# Editing a nanobody against proline racemase

The target, proline racemase: MIYDAENTFLWQKDVASVGTGGIDSDVVYLGKGDAVQPLWLAVTVSAPLSDDATVTVETSEKETMAGKKTLGTFTLAKGERKLAAKLPVGVLGYVRVHVAAASGTLGAAKMNAVLVLDTDL

The starting nanobody, numbered sequentially along its chain: QVQLQESGGGLVQAGGSLRLSCAASRSIKRRILSNWYRQPPGMQRELVATIIGYRRILYADSVKGRFTISRDRARNTVYLQMNSLKPEDTGVYYCNAWRILDRSNDFDDYWGQGTQVTVSS

Structure prediction before any mutation:
Amino acid sequence: MIYDAENTFLWQKDVASVGTGGIDSDVVYLGKGDAVQPLWLAVTVSAPLSDDATVTVETSEKETMAGKKTLGTFTLAKGERKLAAKLPVGVLGYVRVHVAAASGTLGAAKMNAVLVLDTDL
Amino acid sequence: QVQLQESGGGLVQAGGSLRLSCAASRSIKRRILSNWYRQPPGMQRELVATIIGYRRILYADSVKGRFTISRDRARNTVYLQMNSLKPEDTGVYYCNAWRILDRSNDFDDYWGQGTQVTVSS
Repeated sequence: MIYDAENTFLWQKDVASVGTGGIDSDVVYLGKGDAVQPLWLAVTVSAPLSDDATVTVETSEKETMAGKKTLGTFTLAKGERKLAAKLPVGVLGYVRVHVAAASGTLGAAKMNAVLVLDTDL
Repeated sequence: QVQLQESGGGLVQAGGSLRLSCAASRSIKRRILSNWYRQPPGMQRELVATIIGYRRILYADSVKGRFTISRDRARNTVYLQMNSLKPEDTGVYYCNAWRILDRSNDFDDYWGQGTQVTVSS
């Protein structure tokens, strides 16, 4: 299985001016239905952030994300460079992340956010 | 514990090629992201390429089309083939692997000691 951008929400995203209003990632289609393996979210930053980053995983039946629901909310703590989180079940088909600073801005960094499947070998 | 050892760095003229190797002391099979970072002189370390498992590959824009990351599972080794090298590619190259464990915010994070790459004009 070869893919560059599959299961990728953010890649080298400049987050320097991201504040409490946040940003939305690209939308990833994961399918709804049978035999979905557990999913892990892997987030990295190129430099320690200036504030905690709240990473909210959202899902919808629609690619537009209309009617979205929250699957989970996770924090990349100020000063840390990596976040790993297991996602709850309940994917409705389409998924994205919303990334926001807790109170200020995230500071000079680039962010990656990708999904990792339990069976990735 | 896993130990990572980089090799293959050196001095090369612009336009040349090098192949870096990152040998792991033992196999890591599940939920592993293997990365190459580089640190240019006087600058922060930056991500160059990521391989998840053996086929899921992502590159920084600055190296896309010139660098190729790959994995030899039998040798527990990750490679970075660097073609069309530019002086801007000069820096210390670090091998990194992180493995997401079974609960959120629980991961192993392994780093090599680095190998110098110098690209002369």

Every structure and binding outcome here is predicted from a modeled interface, not measured.

## Step 1: R56N

Taken on its own, R56N is predicted to disfavor binding. In the binder's CDR2, R56 forms a salt bridge with target D120, hydrogen-bonds to the L115 backbone and rests against Y3. Asparagine keeps Y3 and bonds to the D4 backbone, but loses D120 and L115, probably because it is shorter and uncharged. The starting design remains the reference, the best so far.

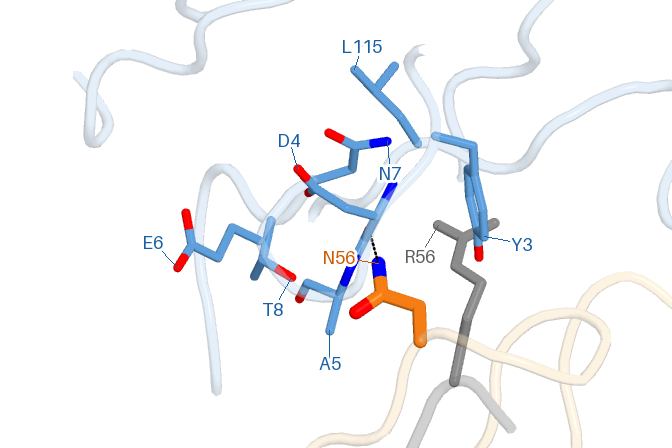
R56N, with the old side chain in gray, the new one in orange and target residues Y3 to T8 and L115 in blue. Dashes in these pictures mark polar contacts in a single prediction; the text goes by what most predictions agree on, which may be fewer bonds.

## Step 2: R31Q and L58F

Per the model, R31Q with L58F probably lowers affinity. In CDR1, R31 lies against target W40 and V116 and pairs with the charge of D118, whereas glutamine only grazes L121. In CDR2, F58 keeps leucine's contact with target W11 and trades D4 for T8 and V114. The lost salt bridge is a plausible cost, but the two effects cannot be separated. Neither edit is kept.

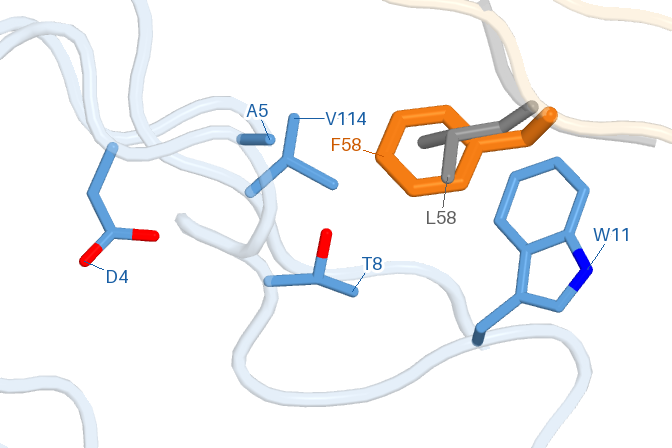
L58F among target D4, T8, W11 and V114.

## Step 3: I52V

The I52V variant is expected to bind about as well as the reference. This CDR2 isoleucine touches target V116 and D120. Valine, one carbon smaller, retains only V116, which suggests that the hydrophobic contact is the more useful one. The reference keeps I52.

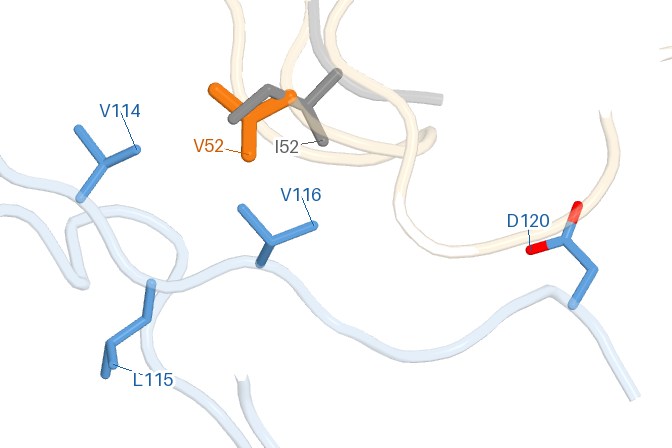
I52V beside target V114, V116 and D120.

## Step 4: R55K

By itself, R55K appears neutral for predicted binding. The CDR2 arginine only brushes target M1 and Y3, and lysine finds no lasting partner. Exchanging one positive side chain for another at the fringe of the interface seems to matter little, and the edit is set aside.

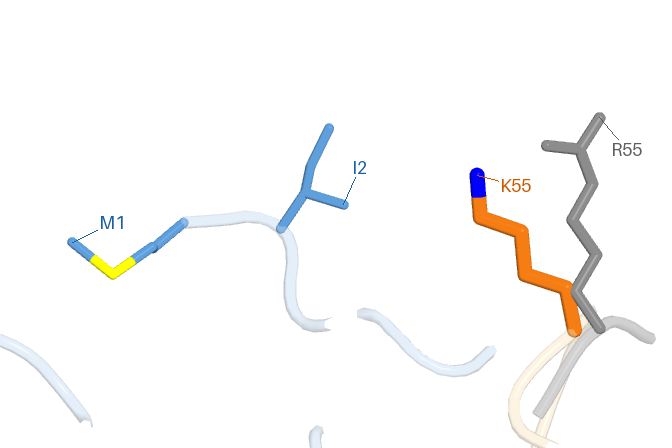
R55K near target M1 and I2.

## Step 5: D109E

According to the model, D109E probably reduces affinity. In CDR3, D109 nestles against target K82 and forms a salt bridge with it. Glutamate preserves the bridge but not the close packing, and the binder shifts, with its W98 leaving target A42 and its I100 leaving A84. The right charge on a longer side chain may fit this site less well. D109 stays.

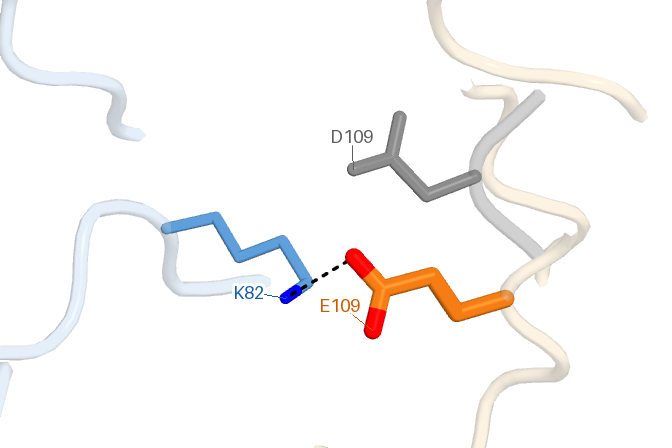
D109E opposite target K82.

## Step 6: R30T and T50S

With R30T and T50S, the nanobody is predicted to bind far more weakly. R30 in CDR1 makes a salt bridge with target D118, while T50 in CDR2 just skims W11. The variant cannot be placed reliably, so its contacts are unknown. Losing the charge pair is the more obvious suspect, though neither edit is tested alone. Both are discarded.

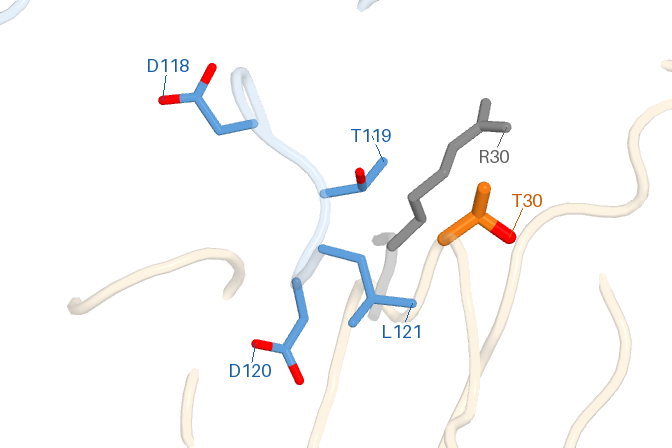
R30T beside target D118 to L121.

## Step 7: I32V

Taken alone, I32V is predicted to favor binding. Neither isoleucine nor valine holds a persistent target contact from this CDR1 position, and the only other change noted is that binder R56 leaves target Y3. The contacts do not explain the gain. The I32V design becomes the reference.

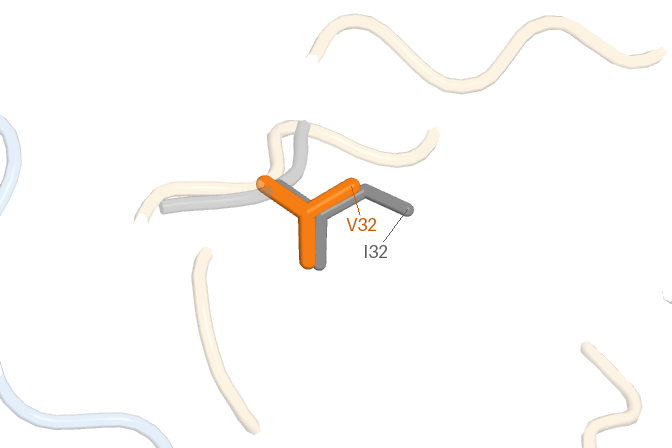
I32V, with no target residue close enough to draw.

## Step 8: R56Y and L58M

In the model, R56Y with L58M probably lowers affinity. In the new reference, R56 lies along target A5 and N7 and hydrogen-bonds to the backbones of N7 and L115. Tyrosine touches D4 and bonds to N7 but gives up L115. M58 retains leucine's contact with target W11 and adds Y3. The loss of arginine may be responsible, as step 1 suggests, but methionine could contribute. The pair is dropped.

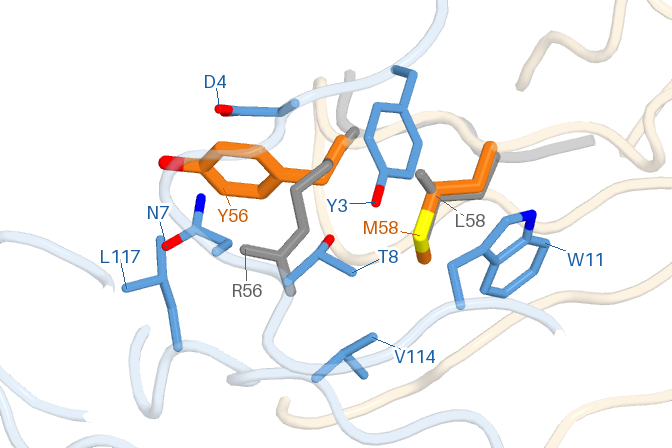
R56Y and L58M near target Y3, D4, N7 and W11.

## Step 9: W98F and S104Y

Carrying W98F and S104Y, both in CDR3, the variant is predicted to be a stronger binder. The smaller F98 keeps target T44 and K82, while tryptophan's contacts with A42 and L83 lapse in this model. S104 touches target A85 and bonds to the K86 backbone. Tyrosine instead spreads over F74, L83 and A85 and bonds to the T75 backbone.

An aromatic ring with a hydroxyl tip plausibly suits this hydrophobic patch and its accessible backbone, but the credit belongs to the pair. Both edits enter the reference.

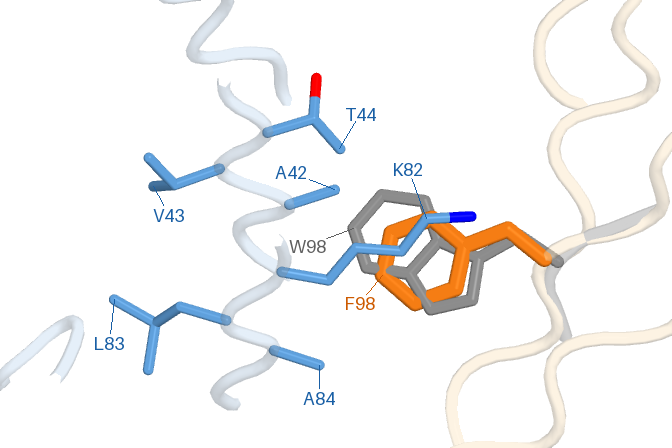
W98F against target A42, T44, K82, L83 and A84.

## Step 10: R31M and L58V

Together, R31M and L58V are predicted to disfavor binding strongly. Methionine cannot reproduce the salt bridge from binder R31 to target D118, and valine has less reach than L58 toward target W11. Either could matter, but the model finds no convincing arrangement in which to check. The reference is unchanged.

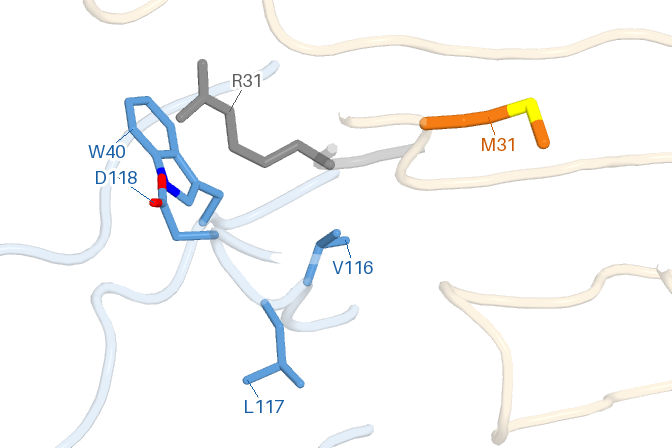
R31M, laid onto the earlier design's pose, near target W40, V116 and D118.

## Step 11: I57T

Per the model, I57T probably boosts affinity. This CDR2 position has no stable contact with the target before or after the edit. It sits between binder R56 and L58, which both touch the target, so an indirect effect on the loop is conceivable, but the contacts offer no explanation. T57 is carried forward in the new reference.

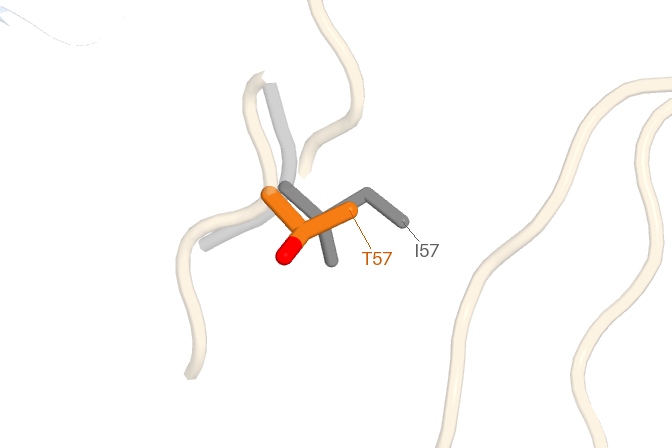
I57T, with no target residue near enough to show.

## Step 12: R103G and N105I

The variant with R103G and N105I, both in CDR3, is expected to be a much weaker binder. Position 103 stays clear of the target in either form. N105 touches target L83 and hydrogen-bonds to the A84 backbone, partly through its own backbone. Isoleucine keeps only L83, and binder R31 also loses target W40 and D118.

Isoleucine has no side-chain hydrogen-bonding group, and glycine may loosen the loop, so either could disturb the fit. Neither is retained.

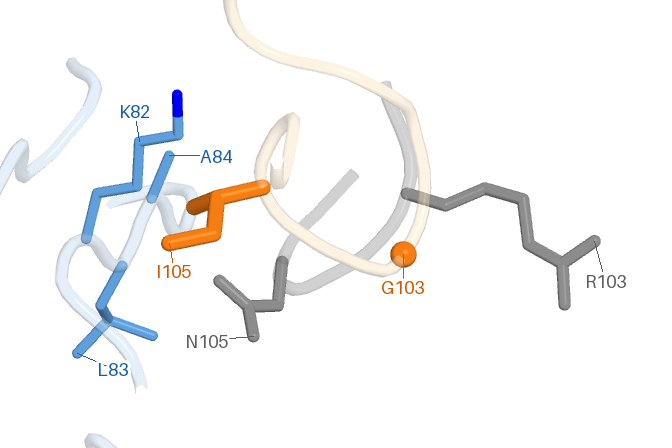
N105I and R103G near target K82, L83 and A84.

## Step 13: R31W

On its own, R31W is predicted to weaken binding greatly. Arginine's contact with target W40 and its salt bridge with D118 give way to a glancing touch on L121. The binder shifts, and its L33 loses target V116 while its Y59 loses the hydrogen bond to W11.

This edit isolates position 31. Read alongside the glutamine and methionine variants, it suggests that size or hydrophobicity cannot replace a positive charge within reach of D118. R31 stays.

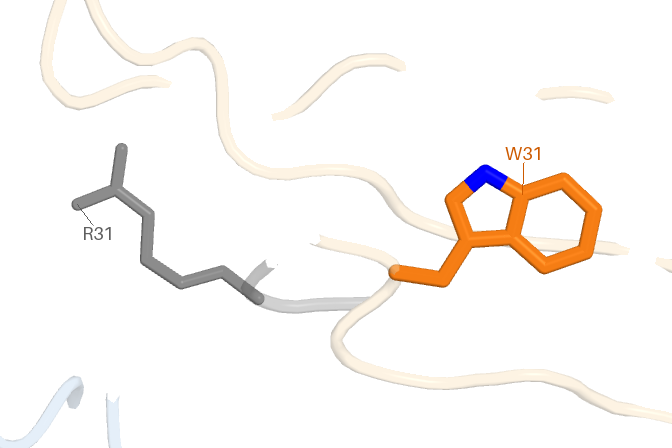
R31W, with the old binder laid onto the new pose and no target residue close enough to draw.

## Step 14: K29N

In the model, K29N probably leaves affinity about the same. This CDR1 lysine is only marginally in touch with target D120, and asparagine makes no steady contact. Binder R56 picks up a salt bridge with D120, without a clear net gain. The charge at 29 seems dispensable, but the reference keeps its lysine.

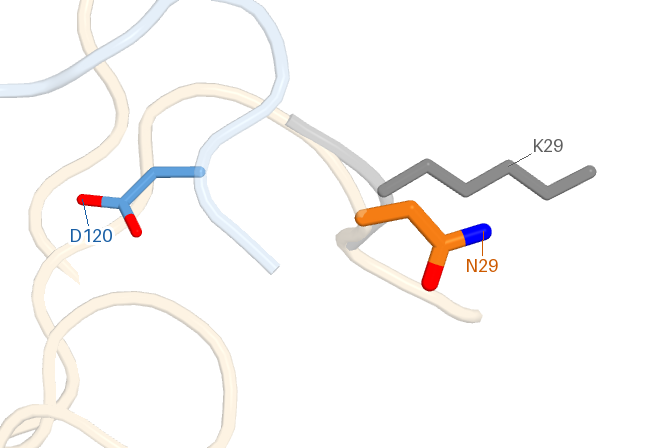
K29N near target D120.

## Step 15: R56N

Applied to the current reference, R56N gives a weaker predicted binder. Here R56 runs along target A5 and N7 and hydrogen-bonds to T8 and the E6 backbone. Asparagine touches only D4. This time there is no D120 salt bridge to lose, so the common thread with steps 1 and 8 may be arginine's long, flexible reach to several hydrogen-bond acceptors. R56 is kept.

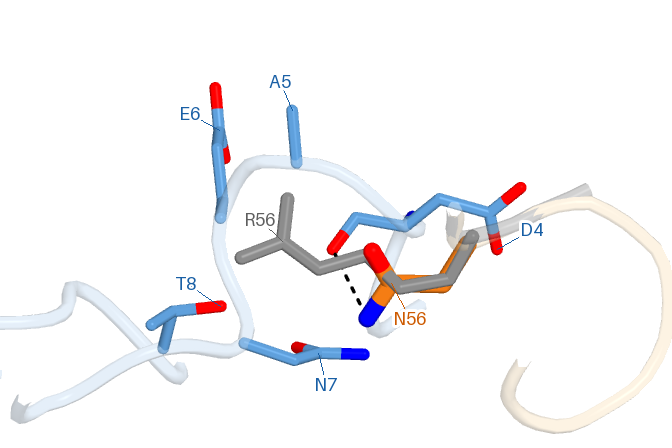
R56N along target D4 to T8.

## Step 16: R30S and N105I

In combination, R30S and N105I are predicted to disfavor binding heavily. R30 engages both the charge and the backbone of target D118, whereas serine only meets L121. I105 touches target F74 in place of L83 and again lacks the bonds to A84. Neighboring binder Y104 loses target T75 and L83. With polar anchors missing in both CDR1 and CDR3, the cost cannot be assigned to one edit. Both are dropped.

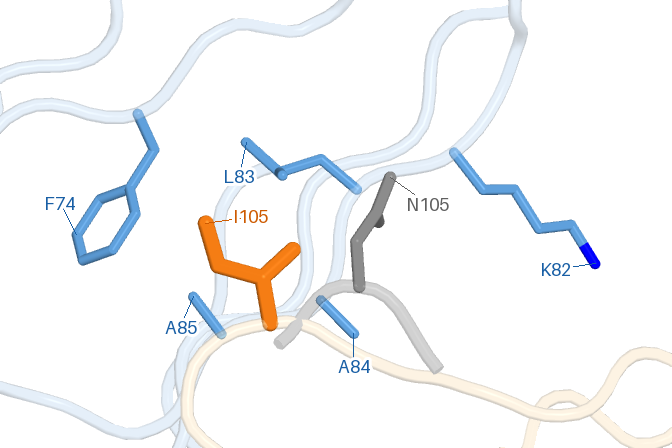
N105I near target F74 and K82 to A85.

## Step 17: D109H

Per the model, D109H probably lowers affinity sharply. It replaces the carboxylate facing target K82 with a larger, mostly neutral ring, and no trustworthy binding geometry emerges. Taken with D109E, this suggests that the site needs both a negative charge and a short side chain. The reference stands.

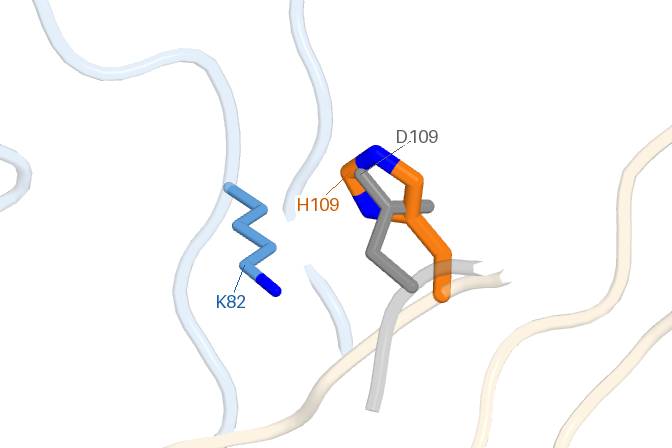
D109H beside target K82.

## The final design

The best design is the reference from step 11, carrying I32V, I57T, W98F and S104Y. It is predicted to bind far better than the start, with a confidently modeled interface.

Its sequence: QVQLQESGGGLVQAGGSLRLSCAASRSIKRRVLSNWYRQPPGMQRELVATIIGYRRTLYADSVKGRFTISRDRARNTVYLQMNSLKPEDTGVYYCNAFRILDRYNDFDDYWGQGTQVTVSS

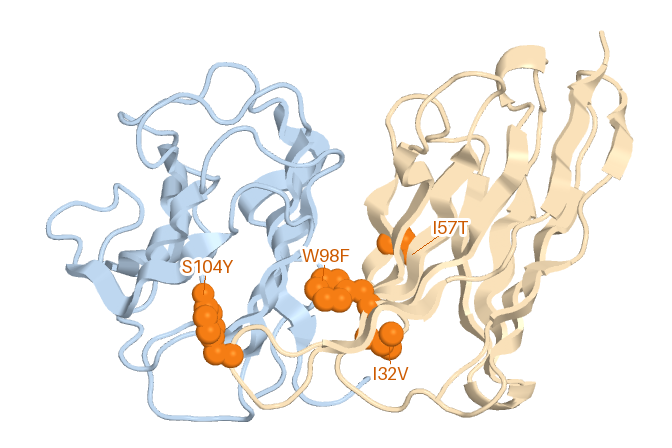
The final complex, with the target in pale blue, the binder in pale orange and the side chains that differ from the start as orange spheres.

## What this target wants from a binder

The predictions favor complementary charges at two sites. Target D118 pairs with binder R30 and R31, with the evidence clearest for R31. Target K82 pairs with the short D109 and also hydrogen-bonds to binder N96. Arginine is preferred at binder position 56 as well, where it reaches the target's A5 to T8 loop.

Across the target's strands, the modeled interface relies on hydrophobic side chains. Binder L33, I52, F98 and I100 together cover target W40, A42, A84, V114 and V116, while binder L47 and L58 meet W11. The favored F98 and Y104 pair also places a tyrosine over target F74, L83 and A85, and binder N105 bonds to the A84 backbone beside it. Valine at 32 and threonine at 57 improve predicted binding without steady contact, for reasons that remain unclear.

The predictions argue against removing the positive charge at 31, putting asparagine at 56, or lengthening or neutralizing D109. Replacing R30, L58 or N105 also looks risky, although those edits were only tried in pairs. There is more latitude at 29, 52 and 55, where the substitutions tried leave predicted binding essentially unchanged.